# Nanobody design against a YpoC-like protein

The target is a YpoC-like domain-containing protein from Bacillus benzoevorans, and the sequence used may cover just one domain.

Target sequence: MMKEQRITFFLDEWEKVKDELHGRFSKREQNDVPELMKKGIALFYEMIFWCNKGSVEFSREELEQLDLKPINAVERLSFITSRPSNYHSYVQLTELFIELEKIFSKEQIMKKASKP

The site is largely helical and rich in charged residues, including E35, K38, K39, E46 and R60, with a loop around E57 and F58 alongside. The binder is a 126-residue nanobody (VHH) that reaches the site with all three CDRs.

Starting binder: QVQLVESGGGLVQAGGSLRLSCAASGRTYKPYAMGWFRQAQGKEREFVATINLIRGSTYYTNSVKGRFTISRDDATNTVYLQMNSLKPEDTAIYYCAARPDVPFGGELDESEVDYWGQGTQVTVSS

Co-folded model of the target and the binder:
């Protein structure tokens, strides 16, 4: 399957999770926030590895070695995973998705420019 | 905090089957990983199988592929290890393992496990 179509899938799934999280924080209803955040974090890991390797499988150490990642992604993800109920974690996760989408879009443009 | 309660071990003849259970308690939401390791007498503990409870993917060590199946009951945070076509070399203490708060995408290394069960003995006689 094309990498671009798979990326759209991850972003569409994230949008659904993001909308639910927004609703929970807006109503100060924290009960589902950890599970929703864990879904969002898992989607981000799958997306970033897909962008870099064309695979959603990864080992613990590989994150640091990826070429296509947001600035300070390792440190930011460590914070987010340790504090899944924190509103700041939700904000950071949202920013990571936006940044990764921009990085992937830039990579696709560079690939098109180099094709015959 | 997570408490892991194992059951289902025992003595079985070669070629037979056994089903292990592990229930996780002490949390209100799903862990990322639950799975099984085993330790034979005189050997290091080794990875057997894991399941990603958030995404549903499963991973197995090569020696058990096609014979062992890990599965789950999401309502109870319980995982099962169905062990078919058992061989004497499957004899070991089987430990339930959990990594509740950190994502994973493959086999778990022993150092990545946060919580262990007490283990259940599986003995396969010839």
């Amino acid at each position: 399957m094309m990498k671009e179509q798979r990326i759209t899938f991850f972003l569409d799934e994230w949008e659904k999770v993001k909308d639910e999280l927004h609703g929970r924080f807006s109503k100060r209803e924290q009960n589902d926030v950890p599970e929703l955040m864990k879904k969002g974090i898992a989607l981000f890991y799958e997306m970033i590895f897909w962008c870099n390797k064309g695979s959603v499988e990864f080992s613990r150490e590989e994150l640091e070695q990826l070429d296509l990642k947001p600035i300070n992604a390792v440190e930011r993800l460590s914070f987010i995973t340790s504090r899944p109920s924190n509103y700041h974690s939700y904000v950071q996760l949202t920013e990571l998705f936006i940044e990764l989408e921009k990085i992937f879009s830039k990579e696709q443009i560079m690939k098109k420019a180099s094709k015959p | 905090q997570v408490q892991l309660v194992e059951s289902g071990g025992g003595l079985v003849q070669a070629g037979g089957s056994l089903r292990l259970s592990c229930a996780a308690s002490g949390r209100t939401y799903k862990p990322y990983a639950m799975g099984w390791f085993r330790q034979a007498q005189g050997k290091e503990r080794e990875f057997v199988a894991t399941i990603n409870l958030i995404r549903g993917s499963t991973y197995y060590t090569n020696s058990v592929k096609g014979r062992f199946t890990i599965s789950r009951d999401d309502a109870t945070n319980t995982v099962y290890l169905q062990m078919n076509s058992l061989k004497p070399e499957d004899t070991a203490i089987y430990y339930c393992a959990a990594r509740p708060d950190v994502p994973f995408g493959g086999e778990l290394d022993e150092s990545e496990v946060d919580y262990w069960g007490q283990g259940t003995q599986v003995t396969v006689s010839s």

Numbering is sequential along each chain and follows no antibody scheme. All structures and outcomes here are computed rather than measured, so real binding may differ. Each design is built on and compared with the template, the best design up to that point.

## Y29H

Binder Y29, in CDR1, rests against target P34, E35 and K38. Judged against the template, Y29H confers improved predicted binding. Histidine keeps those contacts and adds a hydrogen bond to K38, which may explain the gain. This design becomes the template.

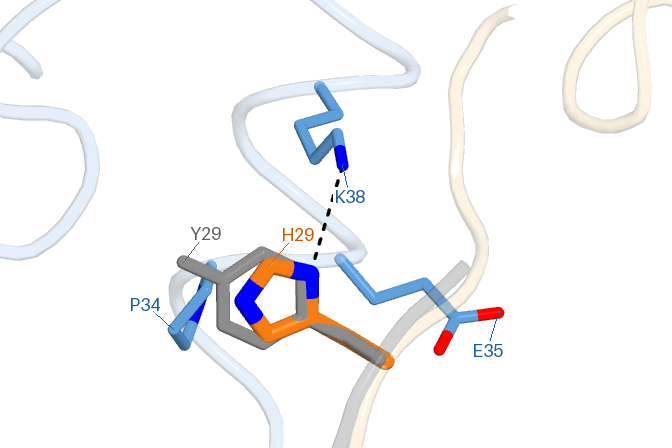
Y29H beside target P34, E35 and K38, with the old side chain gray, the new one orange and target residues blue. In every panel, a dashed line is a polar contact in that particular model; a bond that most other predictions lack is treated as absent in the text.

## D101N

Binder D101, in CDR3, forms a salt bridge with target K38. The D101N variant's predicted affinity falls sharply, and it cannot be placed reliably on the target. Asparagine is similar in shape but uncharged, suggesting that the charge matters in this template. The change is dropped.

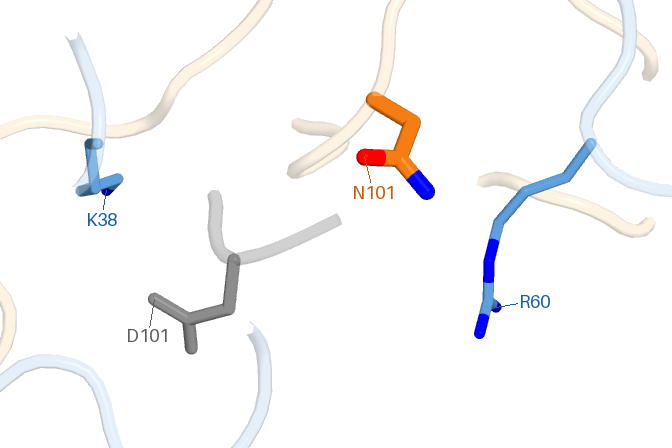
D101N laid onto the earlier design's pose, with target K38 and R60.

## I54F

Binder I54, in CDR2, touches target K38 and K39. With I54F, the prediction is a better binder. Phenylalanine retains both contacts and also reaches target E35. Its broad ring probably covers more of the hydrocarbon stems of these charged side chains. The change joins the template.

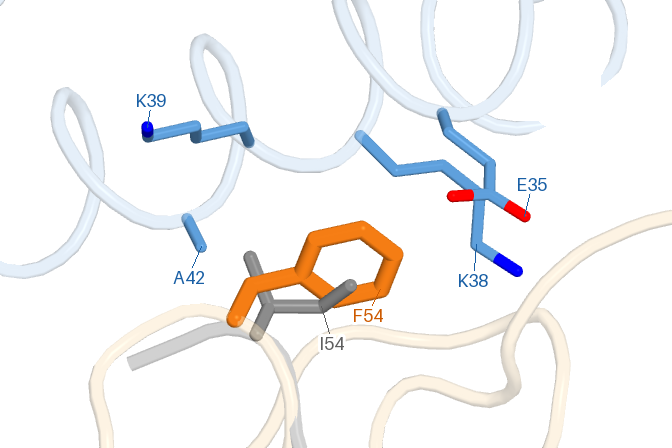
I54F with target E35, K38, K39 and A42.

## K30S

Binder K30, in CDR1, lies against target E35 and makes backbone hydrogen bonds to E35 and K38. Swapping in K30S is expected to leave a weaker binder. Serine keeps the backbone bonds and trades the packing for another hydrogen bond to E35, while binder V102 loses touch with target R60. The new bond apparently does not repay these losses, and the template stands.

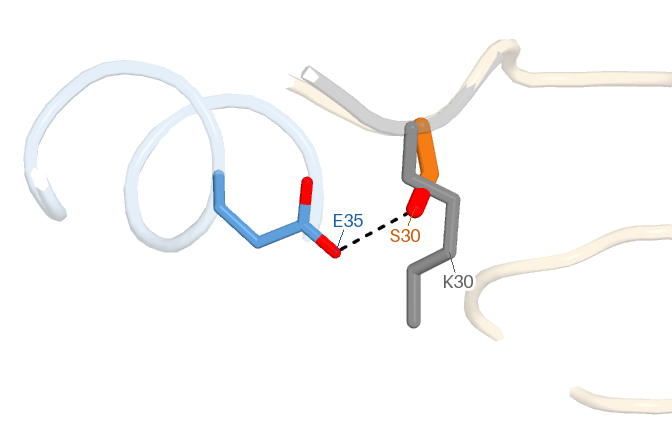
K30S next to target E35.

## K30S, R55I and D109S

Alongside the same change at binder K30, this design replaces CDR2 R55, which lies against target A42, L43 and E46 and forms a salt bridge with E46. CDR3 D109 has no lasting contact. Together the changes confer essentially no difference in predicted binding.

Isoleucine keeps the packing without the salt bridge, and binder Y32 exchanges a hydrogen bond to the target K38 backbone for contact with target I41. R55I, D109S or both seem to offset the cost of K30S. The template is unchanged.

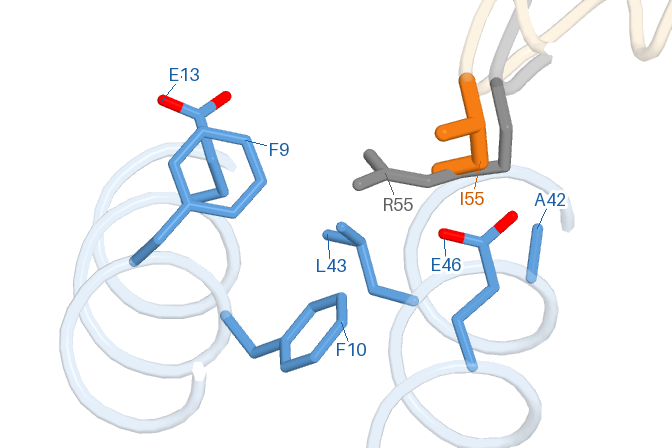
R55I among target F9, F10, E13, A42, L43 and E46.

## K30S, R55I and P100W

The changes at binder K30 and R55 are now combined with one at CDR3 P100, whose backbone hydrogen-bonds to target K38. This variant's predicted affinity increases, and it becomes the template.

Tryptophan preserves the backbone bond. Binder S57 gains a hydrogen bond to target E46, and binder P103 gains contact with target T81. Binder Y32 again loses its hydrogen bond, and binder D101 loses its salt bridge, so that bridge is not always required. Comparison with the previous design points to P100W, though the return to D109 also separates the two.

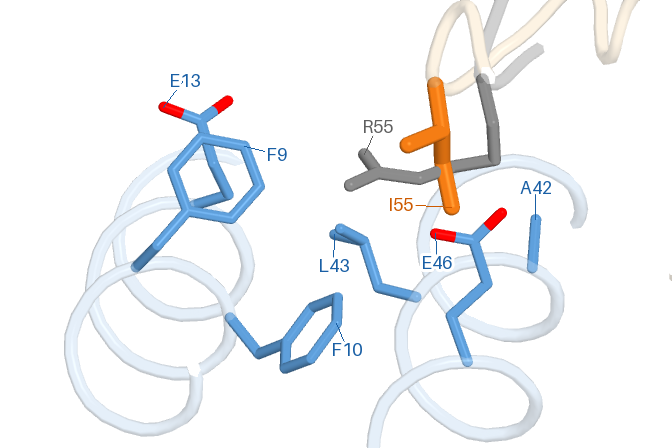
R55I in this combination, with target F9, F10, E13, A42, L43 and E46.

## P103K

Binder P103, in CDR3, sits against target Y45 and T81. P103K is predicted to be a much worse binder, with no dependable pose. A long, charged lysine is probably a poor substitute for a compact ring that both fits this surface and stiffens the loop. Proline stays.

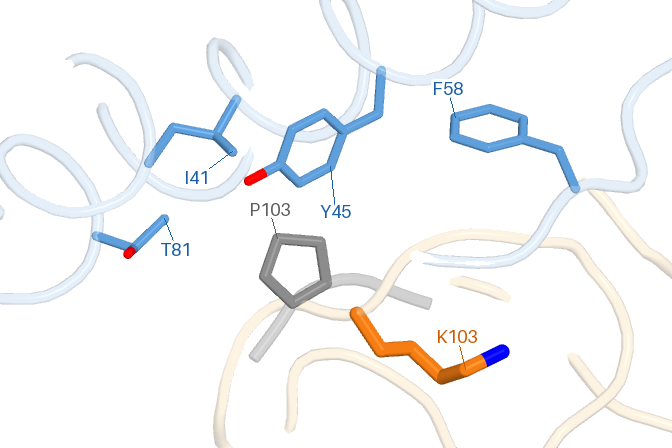
P103K with target I41, Y45, F58 and T81.

## Y59R

Binder Y59, in the CDR2 region, leans on target E57. Swapping in Y59R is expected to weaken binding greatly. Arginine forms a salt bridge with target E46, but the pose shifts. CDR3 picks up contacts with target I41, T81 and R60, while CDR1 loses contacts with target P34, E35 and K38. The new charge pair may pull the binder out of its better fit, and the change is discarded.

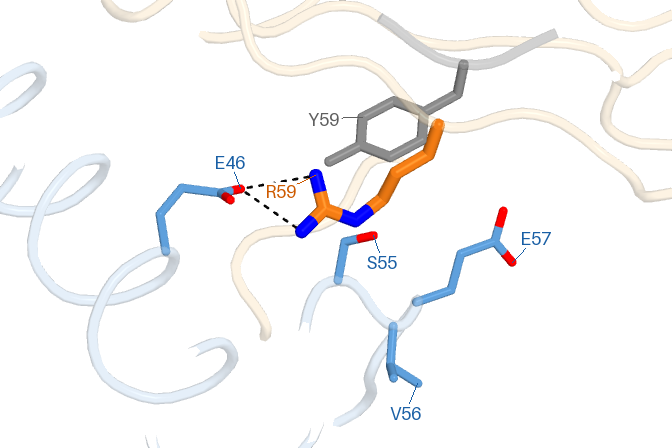
Y59R with target E46, S55, V56 and E57.

## S30M, Y59F and G105D

Binder S30 hydrogen-bonds to target E35 and K38, and binder Y59 touches target E57. In CDR3, G105 makes a backbone-to-backbone hydrogen bond with target F58. Against the template, these changes confer greatly diminished predicted binding, and no reliable pose emerges. Aspartate could crowd the backbone pairing or repel target E57, but the three effects cannot be separated. None is kept.

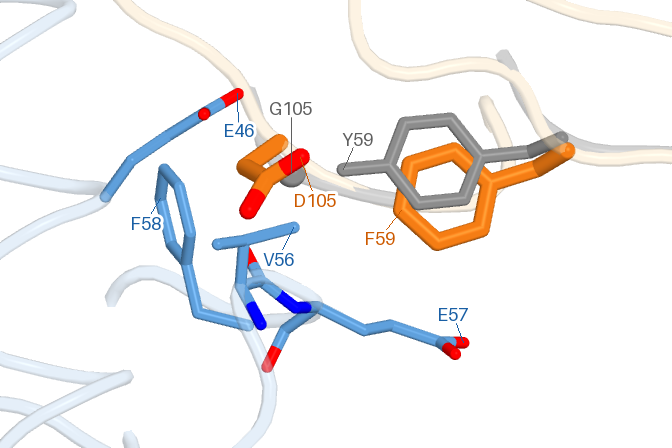
G105D and Y59F laid onto the earlier design's pose, with target E46, V56, E57 and F58.

## S30T, P31G and G106R

Binder S30 bonds to target E35 and K38, its neighbor P31 grazes K38, and CDR3 G106 brushes target E57 and F58. The variant's predicted affinity drops steeply, leaving its placement uncertain. Removing a proline and a glycine could disturb both loops, although no single change can be blamed. The template stands.

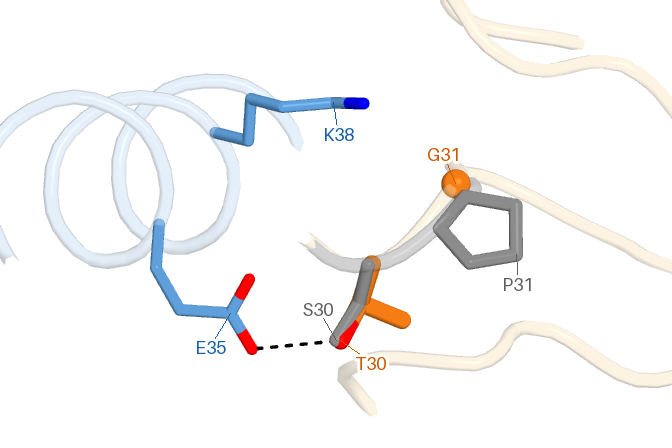
S30T and P31G near target E35 and K38.

## H29Y, S30K and F54I

These changes restore three starting residues. Binder H29 contacts target P34 and K38, binder S30 bonds to target E35 and K38, and binder F54 covers target E35, K38 and K39. The result is probably a far worse binder, with no trustworthy predicted pose. All three residues work in the starting design, so their value seems to depend on context, here the presence of binder I55 and W100. The reversions are not adopted.

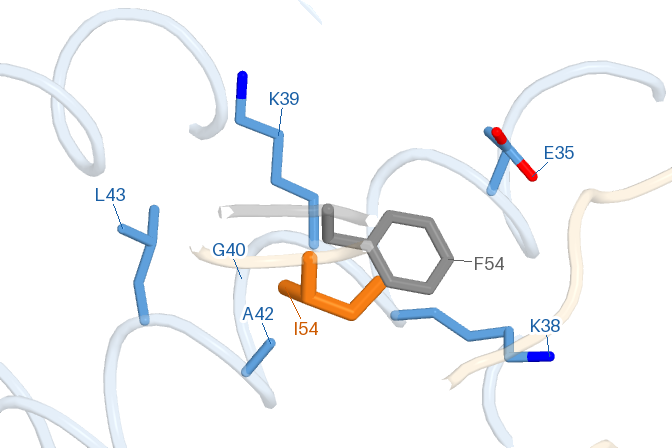
F54I laid onto the earlier design's pose, with target E35, K38, K39, G40, A42 and L43.

## H29Y, L53W, F104G and D109S

Binder H29 touches target P34 and K38 and hydrogen-bonds to K38. Binder F104, in CDR3, only skims target F58, while CDR2 L53 and CDR3 D109 make no consistent contact. Swapping in all four changes is expected to give a stronger binder.

Y29 keeps only the packing against K38, G104 lightly touches target F58 and S59, and W53 and S109 still lack stable contacts. The gains appear nearby: binder N52 hydrogen-bonds to target E46 and the V56 backbone, and binder F54 reaches target A42. The set may help by reseating CDR2, but no change earns individual credit. All four enter the template.

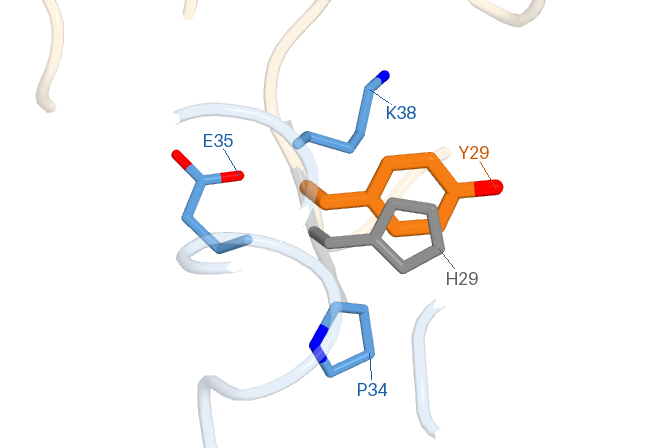
H29Y with target P34, E35 and K38.

## Y29G, S30R, P103S and G106A

Binder Y29 and S30 hold target K38 and E35. Binder P103 now contacts target Y45, R60 and T81 and pairs with the R60 backbone, while binder G106 grazes target V56 and E57. The changes confer much poorer predicted binding than the template's.

The pose moves, all four new residues make only glancing contact, and binder N52 loses both hydrogen bonds. Fresh contacts from binder Y59 and V102 apparently cannot make up for loosening CDR1 and CDR3 together. The set is dropped.

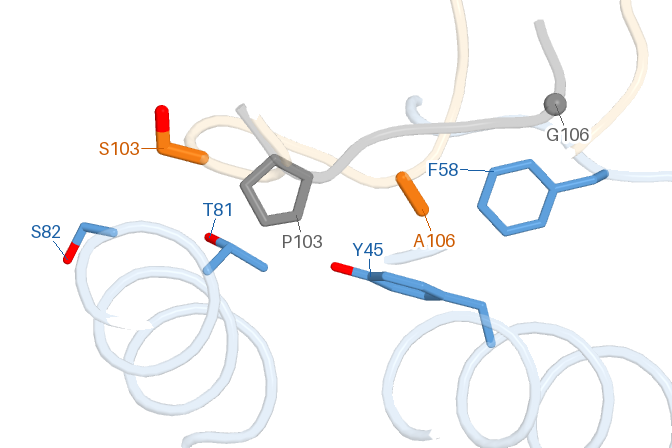
P103S and G106A with target Y45, F58, T81 and S82, the old binder laid onto the new pose.

## Y32E, F54N, G105D and G106W

Binder Y32, in CDR1, and F54 together cover target E35, K38, K39, I41 and A42. Binder G105 pairs with the target F58 backbone, and binder G106 lies by target V56 and E57. Predicted affinity decreases greatly, and the variant finds no convincing pose. Losing two aromatic rings and adding side chains at two glycines are both plausible causes. Nothing is carried forward.

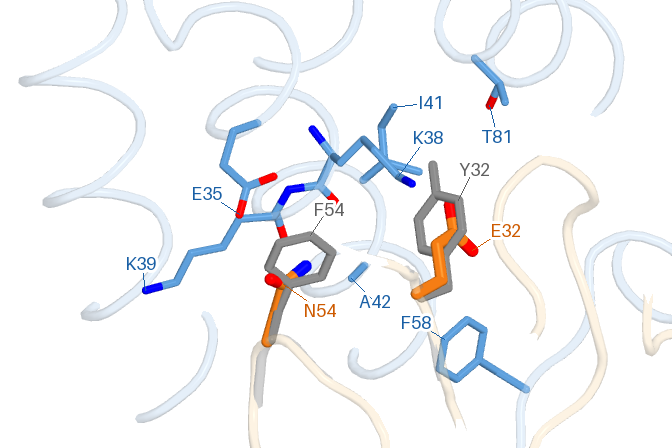
F54N and Y32E laid onto the earlier design's pose, with target E35, K38, K39, I41, A42, F58 and T81.

## V102I

Binder V102, in CDR3, rests on target R60. The prediction for V102I is a worse binder. Although only one carbon larger, isoleucine holds no stable target contact, which suggests a close steric fit here. Valine stays.

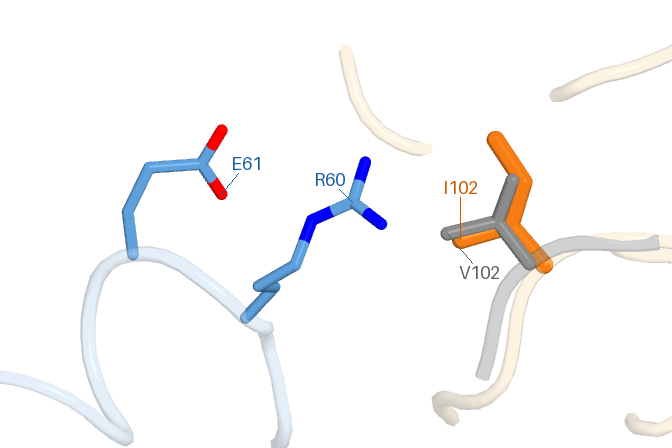
V102I near target R60 and E61.

## N52I, V102L, G105I and E112N

Binder N52 bonds to target E46 and V56, binder V102 touches target R60, and binder G105 pairs with target F58. CDR3 E112 sits near the like charge of target E61. Swapping in these changes is expected to leave a much weaker binder, and no pose can be assigned with confidence. Isoleucine cannot make asparagine's side-chain hydrogen bonds and may crowd position 105, but the individual costs are unknown. The template stands.

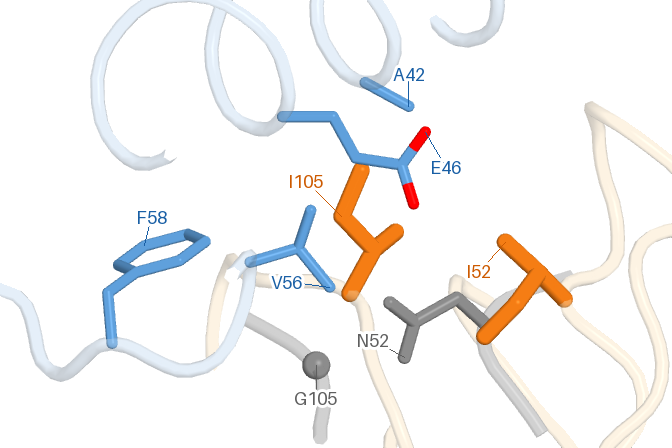
G105I and N52I with target A42, E46, V56 and F58.

## E107M

Binder E107, in CDR3, lies close to the similarly charged target E57. Against the template, E107M confers greatly diminished predicted binding. Methionine makes no lasting contact, and binder Y32, N52 and S57 lose their links to target I41, V56 and E46, respectively. Removing a repulsion might be expected to help, and the local contacts do not explain the loss. Glutamate stays.

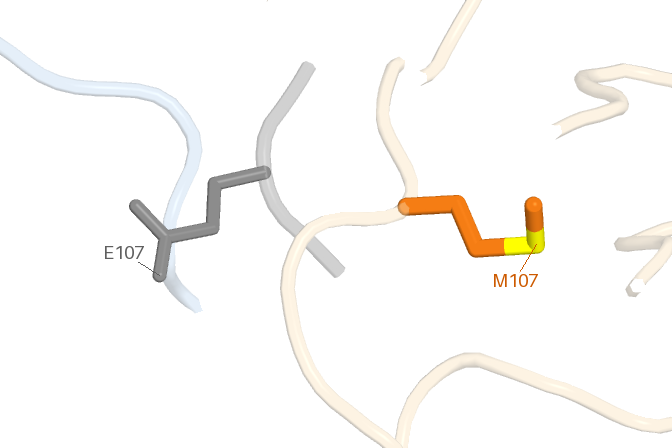
E107M with the old binder laid onto the new pose and no target residue close enough to draw.

## S30R

Binder S30 has backbone hydrogen bonds to target E35 and K38, plus a further bond to E35. The S30R variant's predicted affinity falls sharply. Arginine keeps only the K38 bond and forms no salt bridge with E35. Binder N52, I55 and R99 also lose contacts with target V56, F9 and E61, respectively. Since lysine does well here in an earlier template, the likely problem is arginine's fit in this setting rather than positive charge itself. The change is discarded.

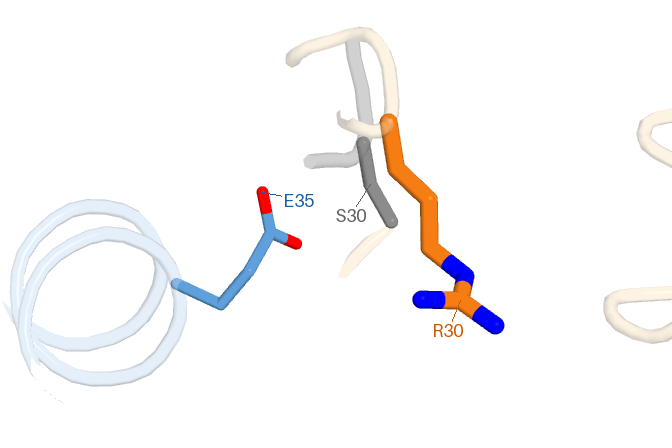
S30R next to target E35.

## Overall best design

The best design is the one made with H29Y, L53W, F104G and D109S. It differs from the start by K30S, L53W, I54F, R55I, P100W, F104G and D109S. Its predicted binding is far better than the start's, and its interface is modelled with confidence.

Final binder: QVQLVESGGGLVQAGGSLRLSCAASGRTYSPYAMGWFRQAQGKEREFVATINWFIGSTYYTNSVKGRFTISRDDATNTVYLQMNSLKPEDTAIYYCAARWDVPGGGELSESEVDYWGQGTQVTVSS

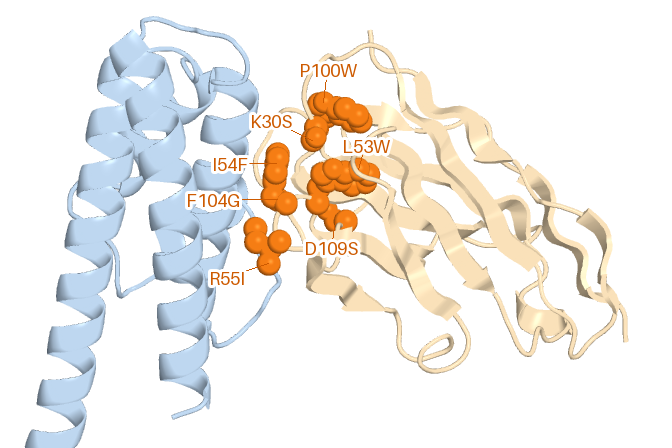
The final complex, with the target pale blue, the binder pale orange and side chains that differ from the start shown as orange spheres.

## What this target wants from a binder

The predictions favor aromatic cover over the target helix from E35 to A42, supplied by binder Y29, Y32 and F54. Histidine also serves at 29, and phenylalanine outperforms isoleucine at 54. Target K38 is central, touching all three rings and bonding to the backbones of binder S30 and W100. Serine suits position 30 in the final setting, though it is unfavorable when introduced alone.

In CDR2, the favored arrangement has hydrophobic I55 against target F9, A42, L43 and E46. Small polar N52 and S57 hydrogen-bond to target E46, with further bonds to target V56 and R6, respectively, and Y59 meets target E57. In CDR3, the predictions favor compact residues: V102 against target R60, P103 against target Y45, R60 and T81, and G105 paired with the target F58 backbone. Binder R99 adds a salt bridge to target E61.

The predictions disfavor arginine at binder positions 30 and 59, lysine at 103 and isoleucine at 102, as well as the charge-removing changes D101N and E107M. Every design that replaces binder G105 or G106 fares badly, though always alongside other changes. Overall, they favor preserving close packing and hydrogen bonds over adding a salt bridge or removing an apparent repulsion.